A leucine on one helix of the target, its backbone hydrogen-bonded to a binder histidine, marked the site where this 71-residue minibinder sat. The target was a transcriptional regulator with an XRE-family helix-turn-helix domain, from Actinomycetes. All structures and effects on binding described here were computed, and none was tested by experiment.

Target sequence: MSERAVPVTSEPPPLWREVLGARLRRMRQRRRLTLTETAALAGISPQYLSEVERGRKDPSSEMISAITGALGVDLAQVLDLTARDLRSGHTLHLLPRDPGASVLAMAA

Starting binder: SRERRERIAREAEEKRRTFARIHEFLRAKGRLPERLARFRRLAEEALERIRSGRASDGAAHGRVMRDYLDG

The predicted pose of the binder on its target:
């Protein structure tokens, strides 16, 4: 039986869209924003945003800009953090707390 | 060129409709009238940037939301 050309590790490197999506989801959750609320502010459907967060869609730079704006965060900061996450290969459950924009005003 | 101007005009019109939907969403959520007025001013500025070619539709949208939430 010939060996498959698959990495020996059980964790293949993540795709960029997977790392980006996980970063966006964490930022949204830390700000206590619902999927529906964020999608509305970004001008997209909640289903599309969910697929982006799960790494199932490859959003355009225009779409990423709209989503990060809906989160009240700077696009460059998100891209920098995402690149760091990609380089590390980590799951994103241990990301530091984000002191970001005061999105709690939306909840109040 | 004419083709570029037509694309920009179409993108601006599509974004105008998106901002209208966001405005209605904010209104339905009970935002104060002065907050809604602020959103409308930011949206008009963004549409002008798109129409003049000074910003892409996504960058302009992102700036509106950041500025709205920050203010």
């Amino acid at each position: 039986m010939s060996e498959r050309a698959v990495p020996v590790t059980s964790e293949p490197p993540p795709l960029w869209r997977e790392v980006l999506g996980a970063r966006l989801r964490r930022m949204r959750q830390r700000r206590r924003l619902t999927l529906t609320e964020t999608a509305a502010l970004a001008g997209i459907s909640p289903q599309y945003l969910s697929e982006v967060e799960r790494g199932r869609k490859d959003p355009s730079s225009e779409m990423i800009s709209a989503i990060t704006g809906a989160l009240g965060v700077d696009l460059a900061q998100v891209l920098d953090l995402t690149a760091r996450d990609l380089r590390s290969g980590h799951t994103l459950h241990l990301l530091p707390r984000d002191p970001g924009a005061s999105v709690l005003a939306m909840a109040a | 060129s004419r083709e570029r101007r037509e694309r920009i005009a179409r993108e601006a019109e599509e974004k105008r409709r998106t901002f209208a939907r966001i405005h209605e969403f904010l209104r339905a959520k009970g935002r104060l009238p002065e907050r809604l007025a602020r959103f409308r001013r930011l949206a008009e500025e963004a549409l002008e940037r798109i129409r003049s070619g000074r910003a892409s539709d996504g960058a302009a949208h992102g700036r509106v939301m950041r500025d709205y939430l920050d203010g």

The leucine was target L41, and the histidine was H61 on the binder's third helix, which also rested against target A42 and G43. Each mutant was made from, and compared with, the best design so far, called the parent. Edits always refer to the binder.

L26K+L69F made the modelled interaction far weaker. Neither L26 on helix 1 nor L69 on helix 3 had touched the target consistently, and the mutant could not be placed on it with confidence. A lysine in place of a leucine may have disturbed the binder's own hydrophobic packing, but the pair did not separate that from the effect of the phenylalanine.

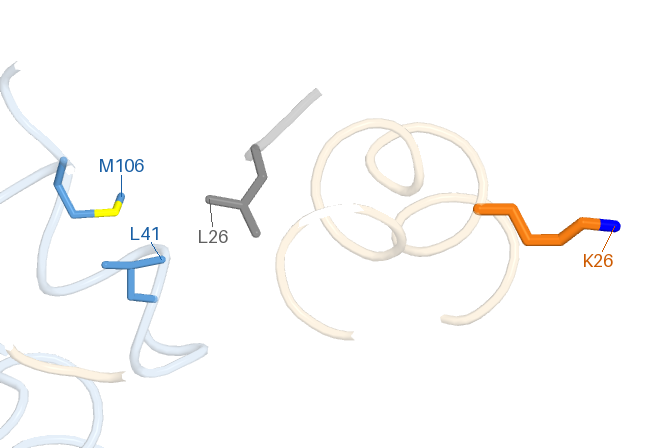
L26K laid onto the parent's pose, with the old side chain in gray, the new one in orange, and target L41 and M106 in blue. Each close-up shows one of several predicted models, with close polar atoms joined by dashes; some don't hold up in repeat predictions, and the text doesn't count them.

D57P was predicted to be very harmful. The aspartate, at the beginning of helix 3, had no lasting partner on the target, and with proline there the binding mode became uncertain. Proline removes a charge and restricts the backbone, but the contacts did not reveal whether either mattered.

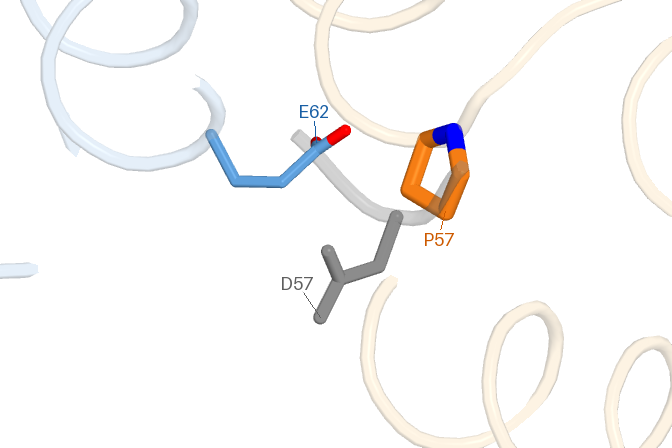
D57P beside target E62.

L69F, this time alone, underperformed badly in silico. A leucine with no regular contact became a larger, flatter side chain, and no reliable complex emerged. This edit was therefore damaging even without L26K, perhaps because the ring fitted poorly at the end of helix 3.

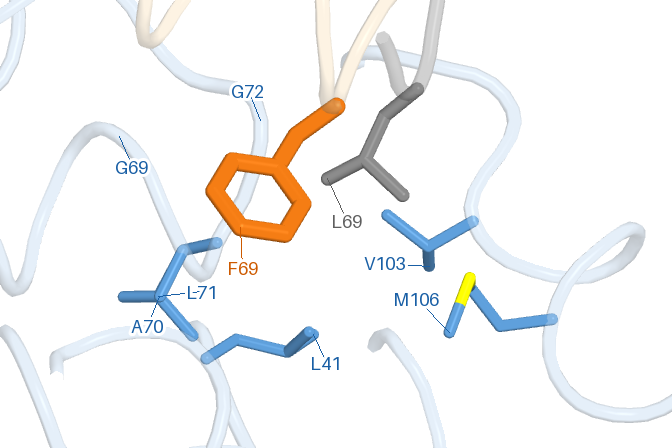
L69F overlaid on the parent's pose, near target L41 and G69 through G72.

With I22Y+F25K, both on helix 1, the design was far inferior by the score. Binder I22 had only grazed target A40, F25 had held no consistent contact, and the mutant found no convincing position. Both edits made a hydrophobic stretch more polar, which plausibly suited the nonpolar side chains of target A40 and L41 poorly.

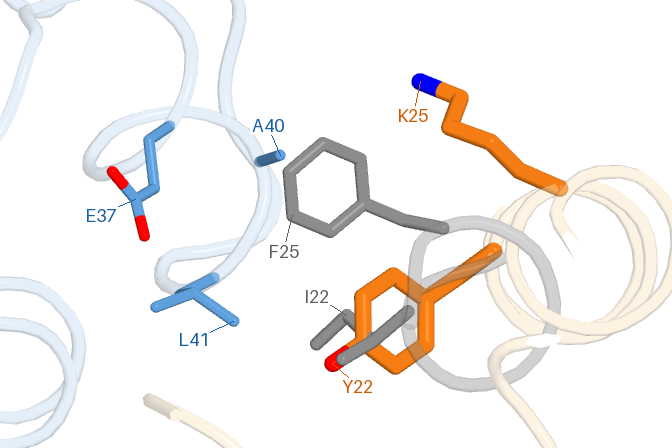
I22Y+F25K superimposed on the parent's pose, with target E37, A40 and L41.

S56K+G62K weakened the modelled interaction greatly. Binder S56, in the loop before helix 3, and G62, within that helix, had not engaged the target steadily, and the mutant's placement was unreliable. A glycine can let two helices approach closely, so a long lysine there may have been in the way, although the loop edit could also have contributed.

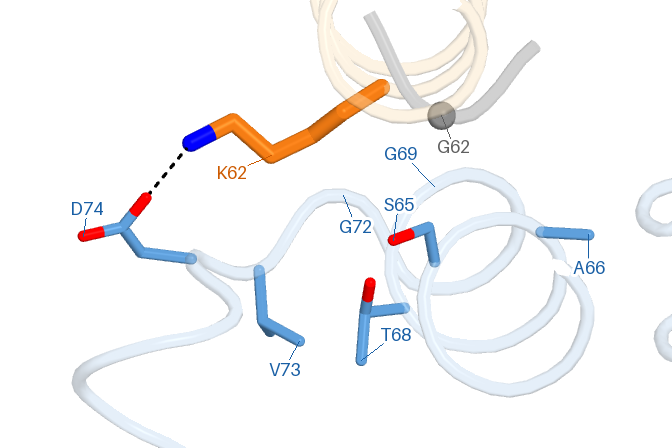
G62K among target residues including S65, A66, T68 and G69.

The mutant D57Y+A59R underperformed the parent by a wide margin in silico. Two large side chains replaced smaller ones early in helix 3, and the binder lost any dependable position. Neither original residue had a stable contact to lose, so the cause remained unclear.

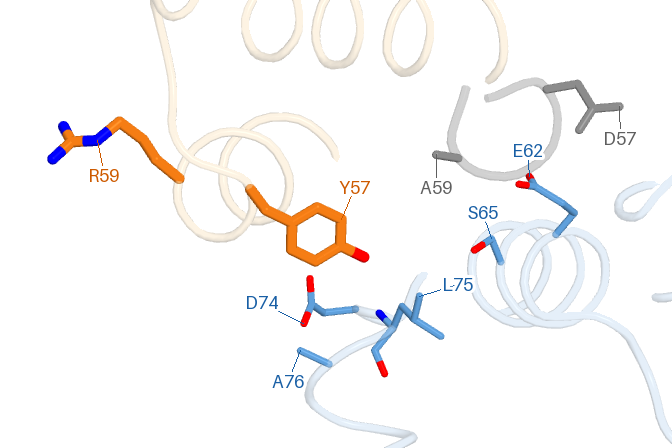
D57Y+A59R laid onto the parent's pose, near target E62, S65, D74 and L75.

I22T was predicted to do substantial harm. The isoleucine's light touch on target A40 gave way to a complex too uncertain to interpret. Threonine keeps the branched shape of isoleucine but is smaller and carries a hydroxyl, which suggested that this helix 1 position needed hydrophobic bulk, whether for the target or for the binder's own fold.

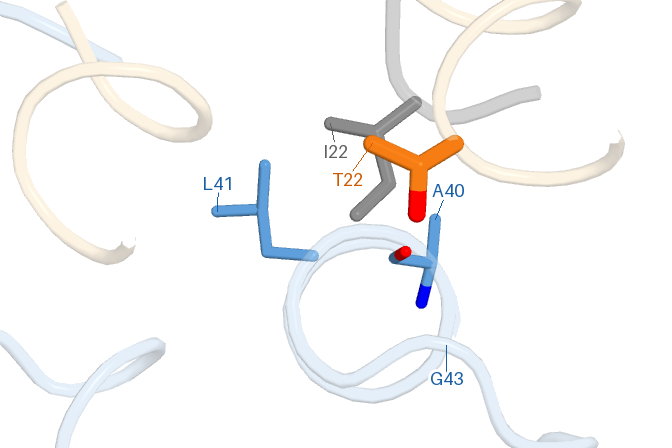
I22T on the parent's pose, alongside target A40, L41 and G43.

H61F left the modelled interaction much weaker. The histidine had bonded to the backbone of target L41 while lying against A42 and G43, whereas the phenylalanine version had no well-defined placement. Phenylalanine offers a ring but no nitrogen for hydrogen bonding, so loss of that bond was a likely reason.

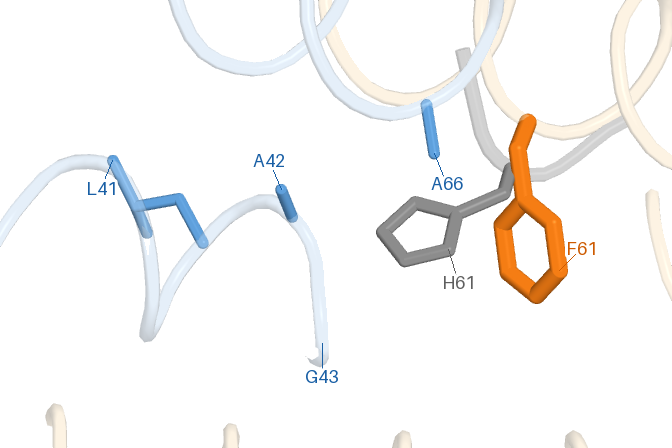
H61F overlaid on the parent's pose, facing target L41, A42, G43 and A66.

L32T was far superior by the score and became the parent. This loop position had no sustained contact with the target as either leucine or threonine, yet the binder shifted its pose. The effect was presumably indirect, perhaps through the way a smaller, more polar loop residue let the helices settle.

In the new parent, binder F25 lay against target E37, A40 and L41, and binder M65 against target L41, G69 and A70. At one edge of this patch, binder S56 and the backbone of G58 hydrogen-bonded to target E62. At another, binder R66 formed a salt bridge with target D74.

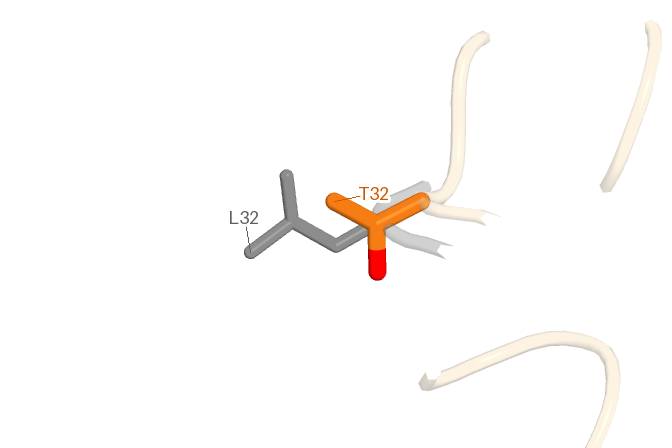
L32T, with no target residue near enough to be drawn.

G58Y, made on the L32T parent, was predicted to be strongly harmful. The glycine's backbone hydrogen bond to target E62 was replaced by tyrosine packing against target E62 and S65. Backbone NH groups at the start of a helix are good partners for a carboxylate, and the bulky ring may have kept the glutamate from reaching one.

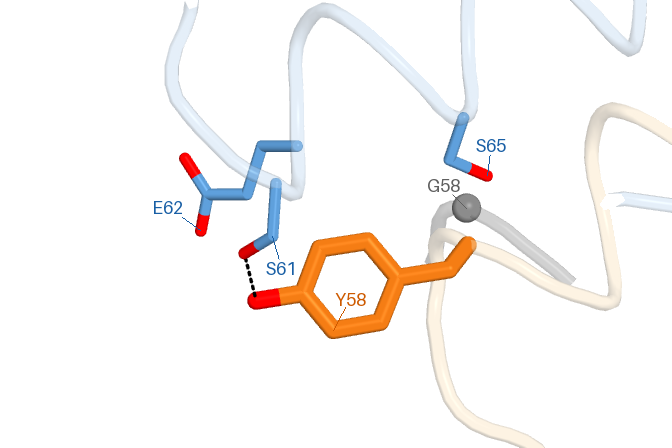
G58Y with target S61, E62 and S65, the parent laid onto the mutant's pose.

R21N+M65F underperformed severely in silico. On helix 1, R21 had merely brushed target G43, while M65 on helix 3 had fitted against target L41, G69 and A70. The mutant gave no trustworthy complex. A rigid ring may not follow that surface as a flexible methionine can, though the asparagine, a poor helix former, could have shared the blame.

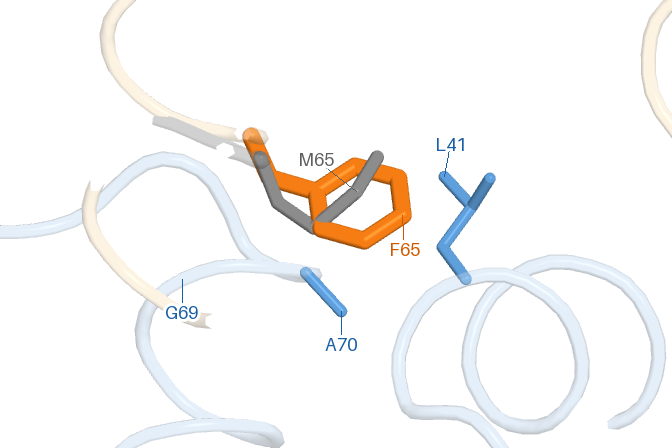
M65F superimposed on the parent's pose, against target L41, G69 and A70.

After F25I+R66T, the modelled interaction was far weaker. The edits removed both the ring that covered target E37, A40 and L41 and the arginine that lay on target G72 and paired with D74. No clear binding mode remained. Isoleucine offers less flat surface, and threonine has neither the reach nor the charge for a salt bridge, so either might have been enough.

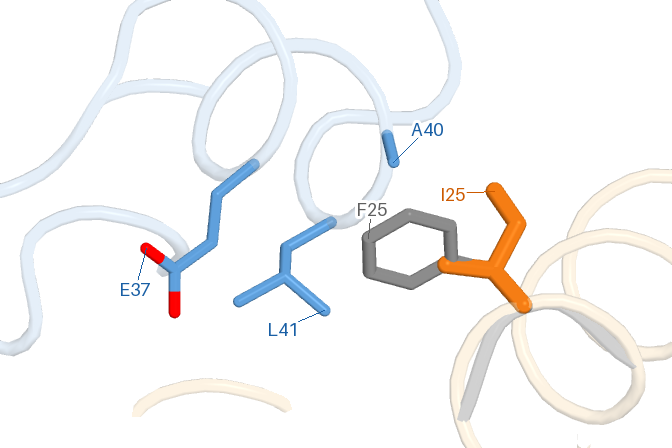
F25I laid onto the parent's pose, next to target E37, A40 and L41.

S56Y+L69F proved markedly inferior by the score. The serine's hydrogen bond to target E62 disappeared, and the tyrosine found no regular partner. Binder L69 had skimmed target L41 and G69 through G72, whereas the phenylalanine settled on G72 alone. Elsewhere, binder G58 lost its bond to target E62, and binder M65 came away from target L41 and A70. The added bulk seemed to have displaced helix 3, though neither ring could be singled out.

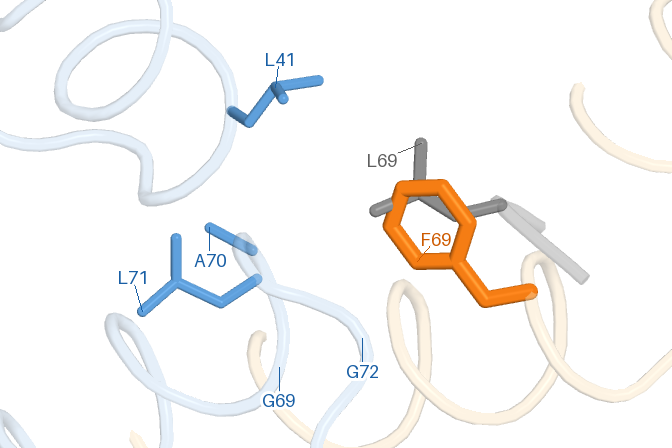
L69F with target L41, G69, A70, L71 and G72.

D57P+D70R outperformed the parent in silico, and both edits were carried forward with L32T. Binder D57 had held a negative charge close to target E62, and the proline touched that glutamate only lightly, without the repulsion. At the other end of helix 3, D70 had made no steady contact, but R70 hydrogen-bonded to the backbone of target G72 and formed a salt bridge with target D74. Binder R66 also gained packing on target G69.

Both edits removed negative charge near an acidic part of the target, so the credit could not be assigned to either. D57P alone had been very harmful in the starting design's prediction, which suggested that its effect depended on the pose or on the accompanying arginine.

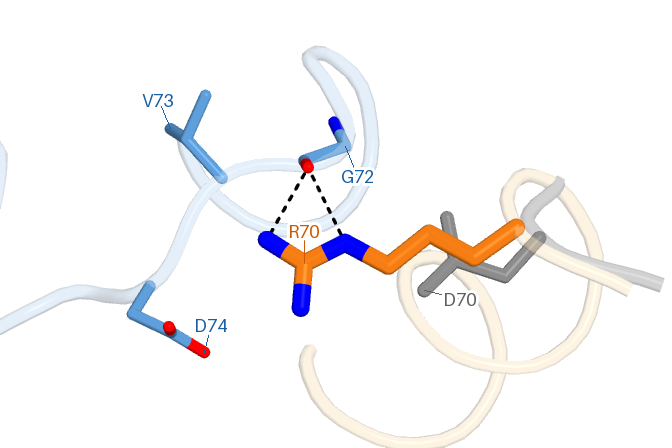
D70R near target G72, V73 and D74.

F25R was predicted to be highly harmful to this parent. The phenylalanine had covered target E37, A40 and L41, and with arginine the binder could not be reliably positioned. Although target E37 might seem to invite a positive charge, nonpolar packing on the alanine and leucine was probably worth more.

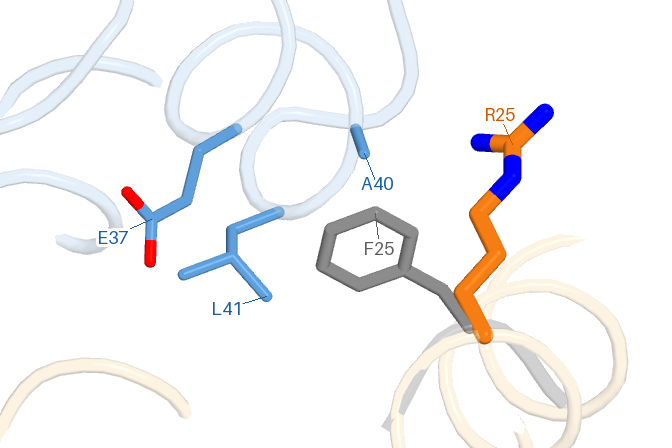
F25R overlaid on the parent's pose, with target E37, A40 and L41.

With S56N+H61M, the modelled interaction weakened sharply. Binder S56 had bonded to target E62, and binder H61 had bonded to the backbone of target L41 while touching A42 and A66. The mutant's arrangement was too doubtful to assign contacts. Methionine, like phenylalanine earlier, cannot donate the histidine's hydrogen bond, and asparagine may have been too long to stand in for serine.

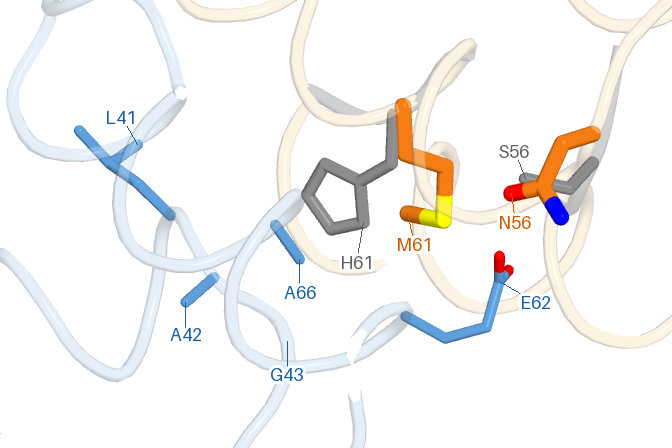
S56N+H61M on the parent's pose, near target L41, A42, E62 and A66.

G58N+H61W came out far inferior by the score. The edits replaced the glycine bonded to target E62 and the histidine bonded to target L41, and no credible complex formed. Tryptophan can donate a hydrogen bond, but from a much larger ring that may not have fitted. Asparagine may also have crowded the glutamate, as suspected for tyrosine at that position.

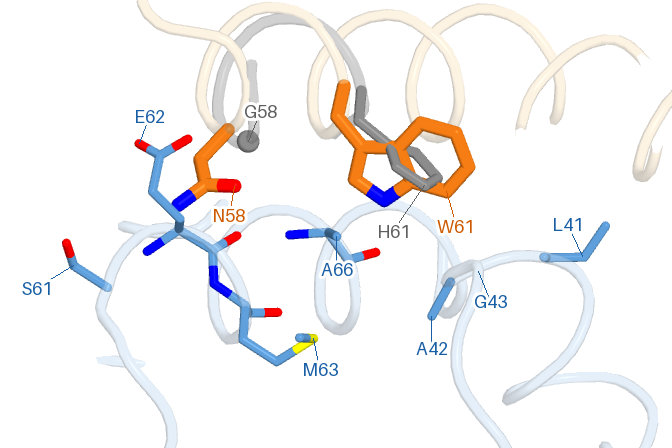
G58N+H61W laid onto the parent's pose, among target residues including L41, A42, E62 and A66.

I22L+R70Q underperformed heavily in silico. The leucine packed against target L41 as the isoleucine had in this parent, but the glutamine kept neither the hydrogen bond to target G72 nor the salt bridge to D74. Binder R66 also lost its packing on target G69 and D74. These losses pointed toward the shorter, neutral glutamine, although a cost from the leucine could not be excluded.

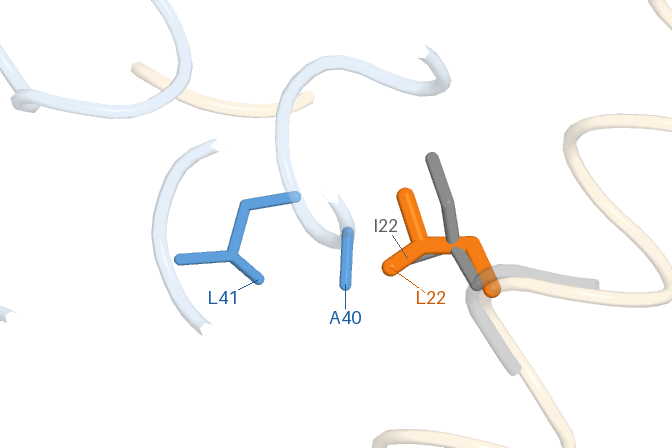
I22L beside target A40 and L41.

F25Y was predicted to be harmless, leaving the interaction about the same, and the parent was kept. Tyrosine preserved the packing on target A40 and L41 but not on E37. Set beside F25R, this suggested that a ring over the two nonpolar residues mattered more than contact with the glutamate.

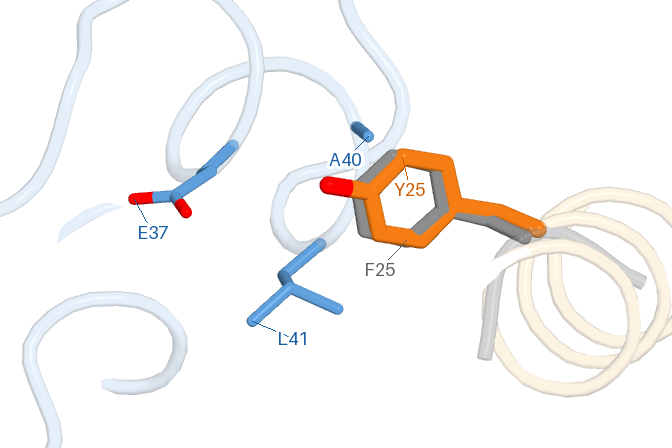
F25Y with target E37, A40 and L41.

The best design overall was L32T+D57P+D70R, which was far superior to the start by the score and had a confidently predicted interface.

Final binder: SRERRERIAREAEEKRRTFARIHEFLRAKGRTPERLARFRRLAEEALERIRSGRASPGAAHGRVMRDYLRG

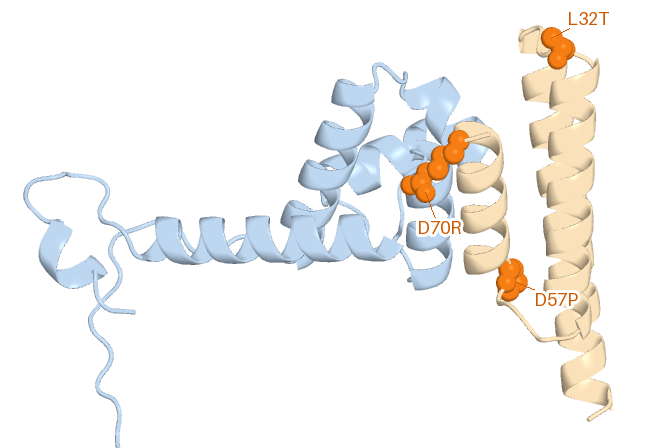
The whole final complex, with the target in pale blue, the binder in pale orange, and the side chains changed by L32T+D57P+D70R as orange spheres.

Taken together, the predictions favored a binder that surrounded target L41 with hydrophobic side chains, supplied here by binder I22, F25, M65 and L69. Position 25 accepted either phenylalanine or tyrosine. Methionine at 65 was the safer choice, though it was never varied alone. Histidine was preferred at binder position 61, probably because a compact ring could both pack and hydrogen-bond to the leucine's backbone.

Around that center, the predictions favored partners for the target's acidic residues. Target E62 was best served by small residues, serine at binder position 56 and glycine at 58, with an uncharged proline between them in the best design. Target D74 and the nearby G72 were matched by long, positive arginines at binder positions 66 and 70. Away from the interface, threonine at binder position 32 supported the preferred pose. The changes to avoid were polar replacements at binder position 22, positive charge at 25, phenylalanine at 61 or 69, and bulk at 58, along with, on the less direct evidence of paired edits, enlarging S56 or removing either arginine.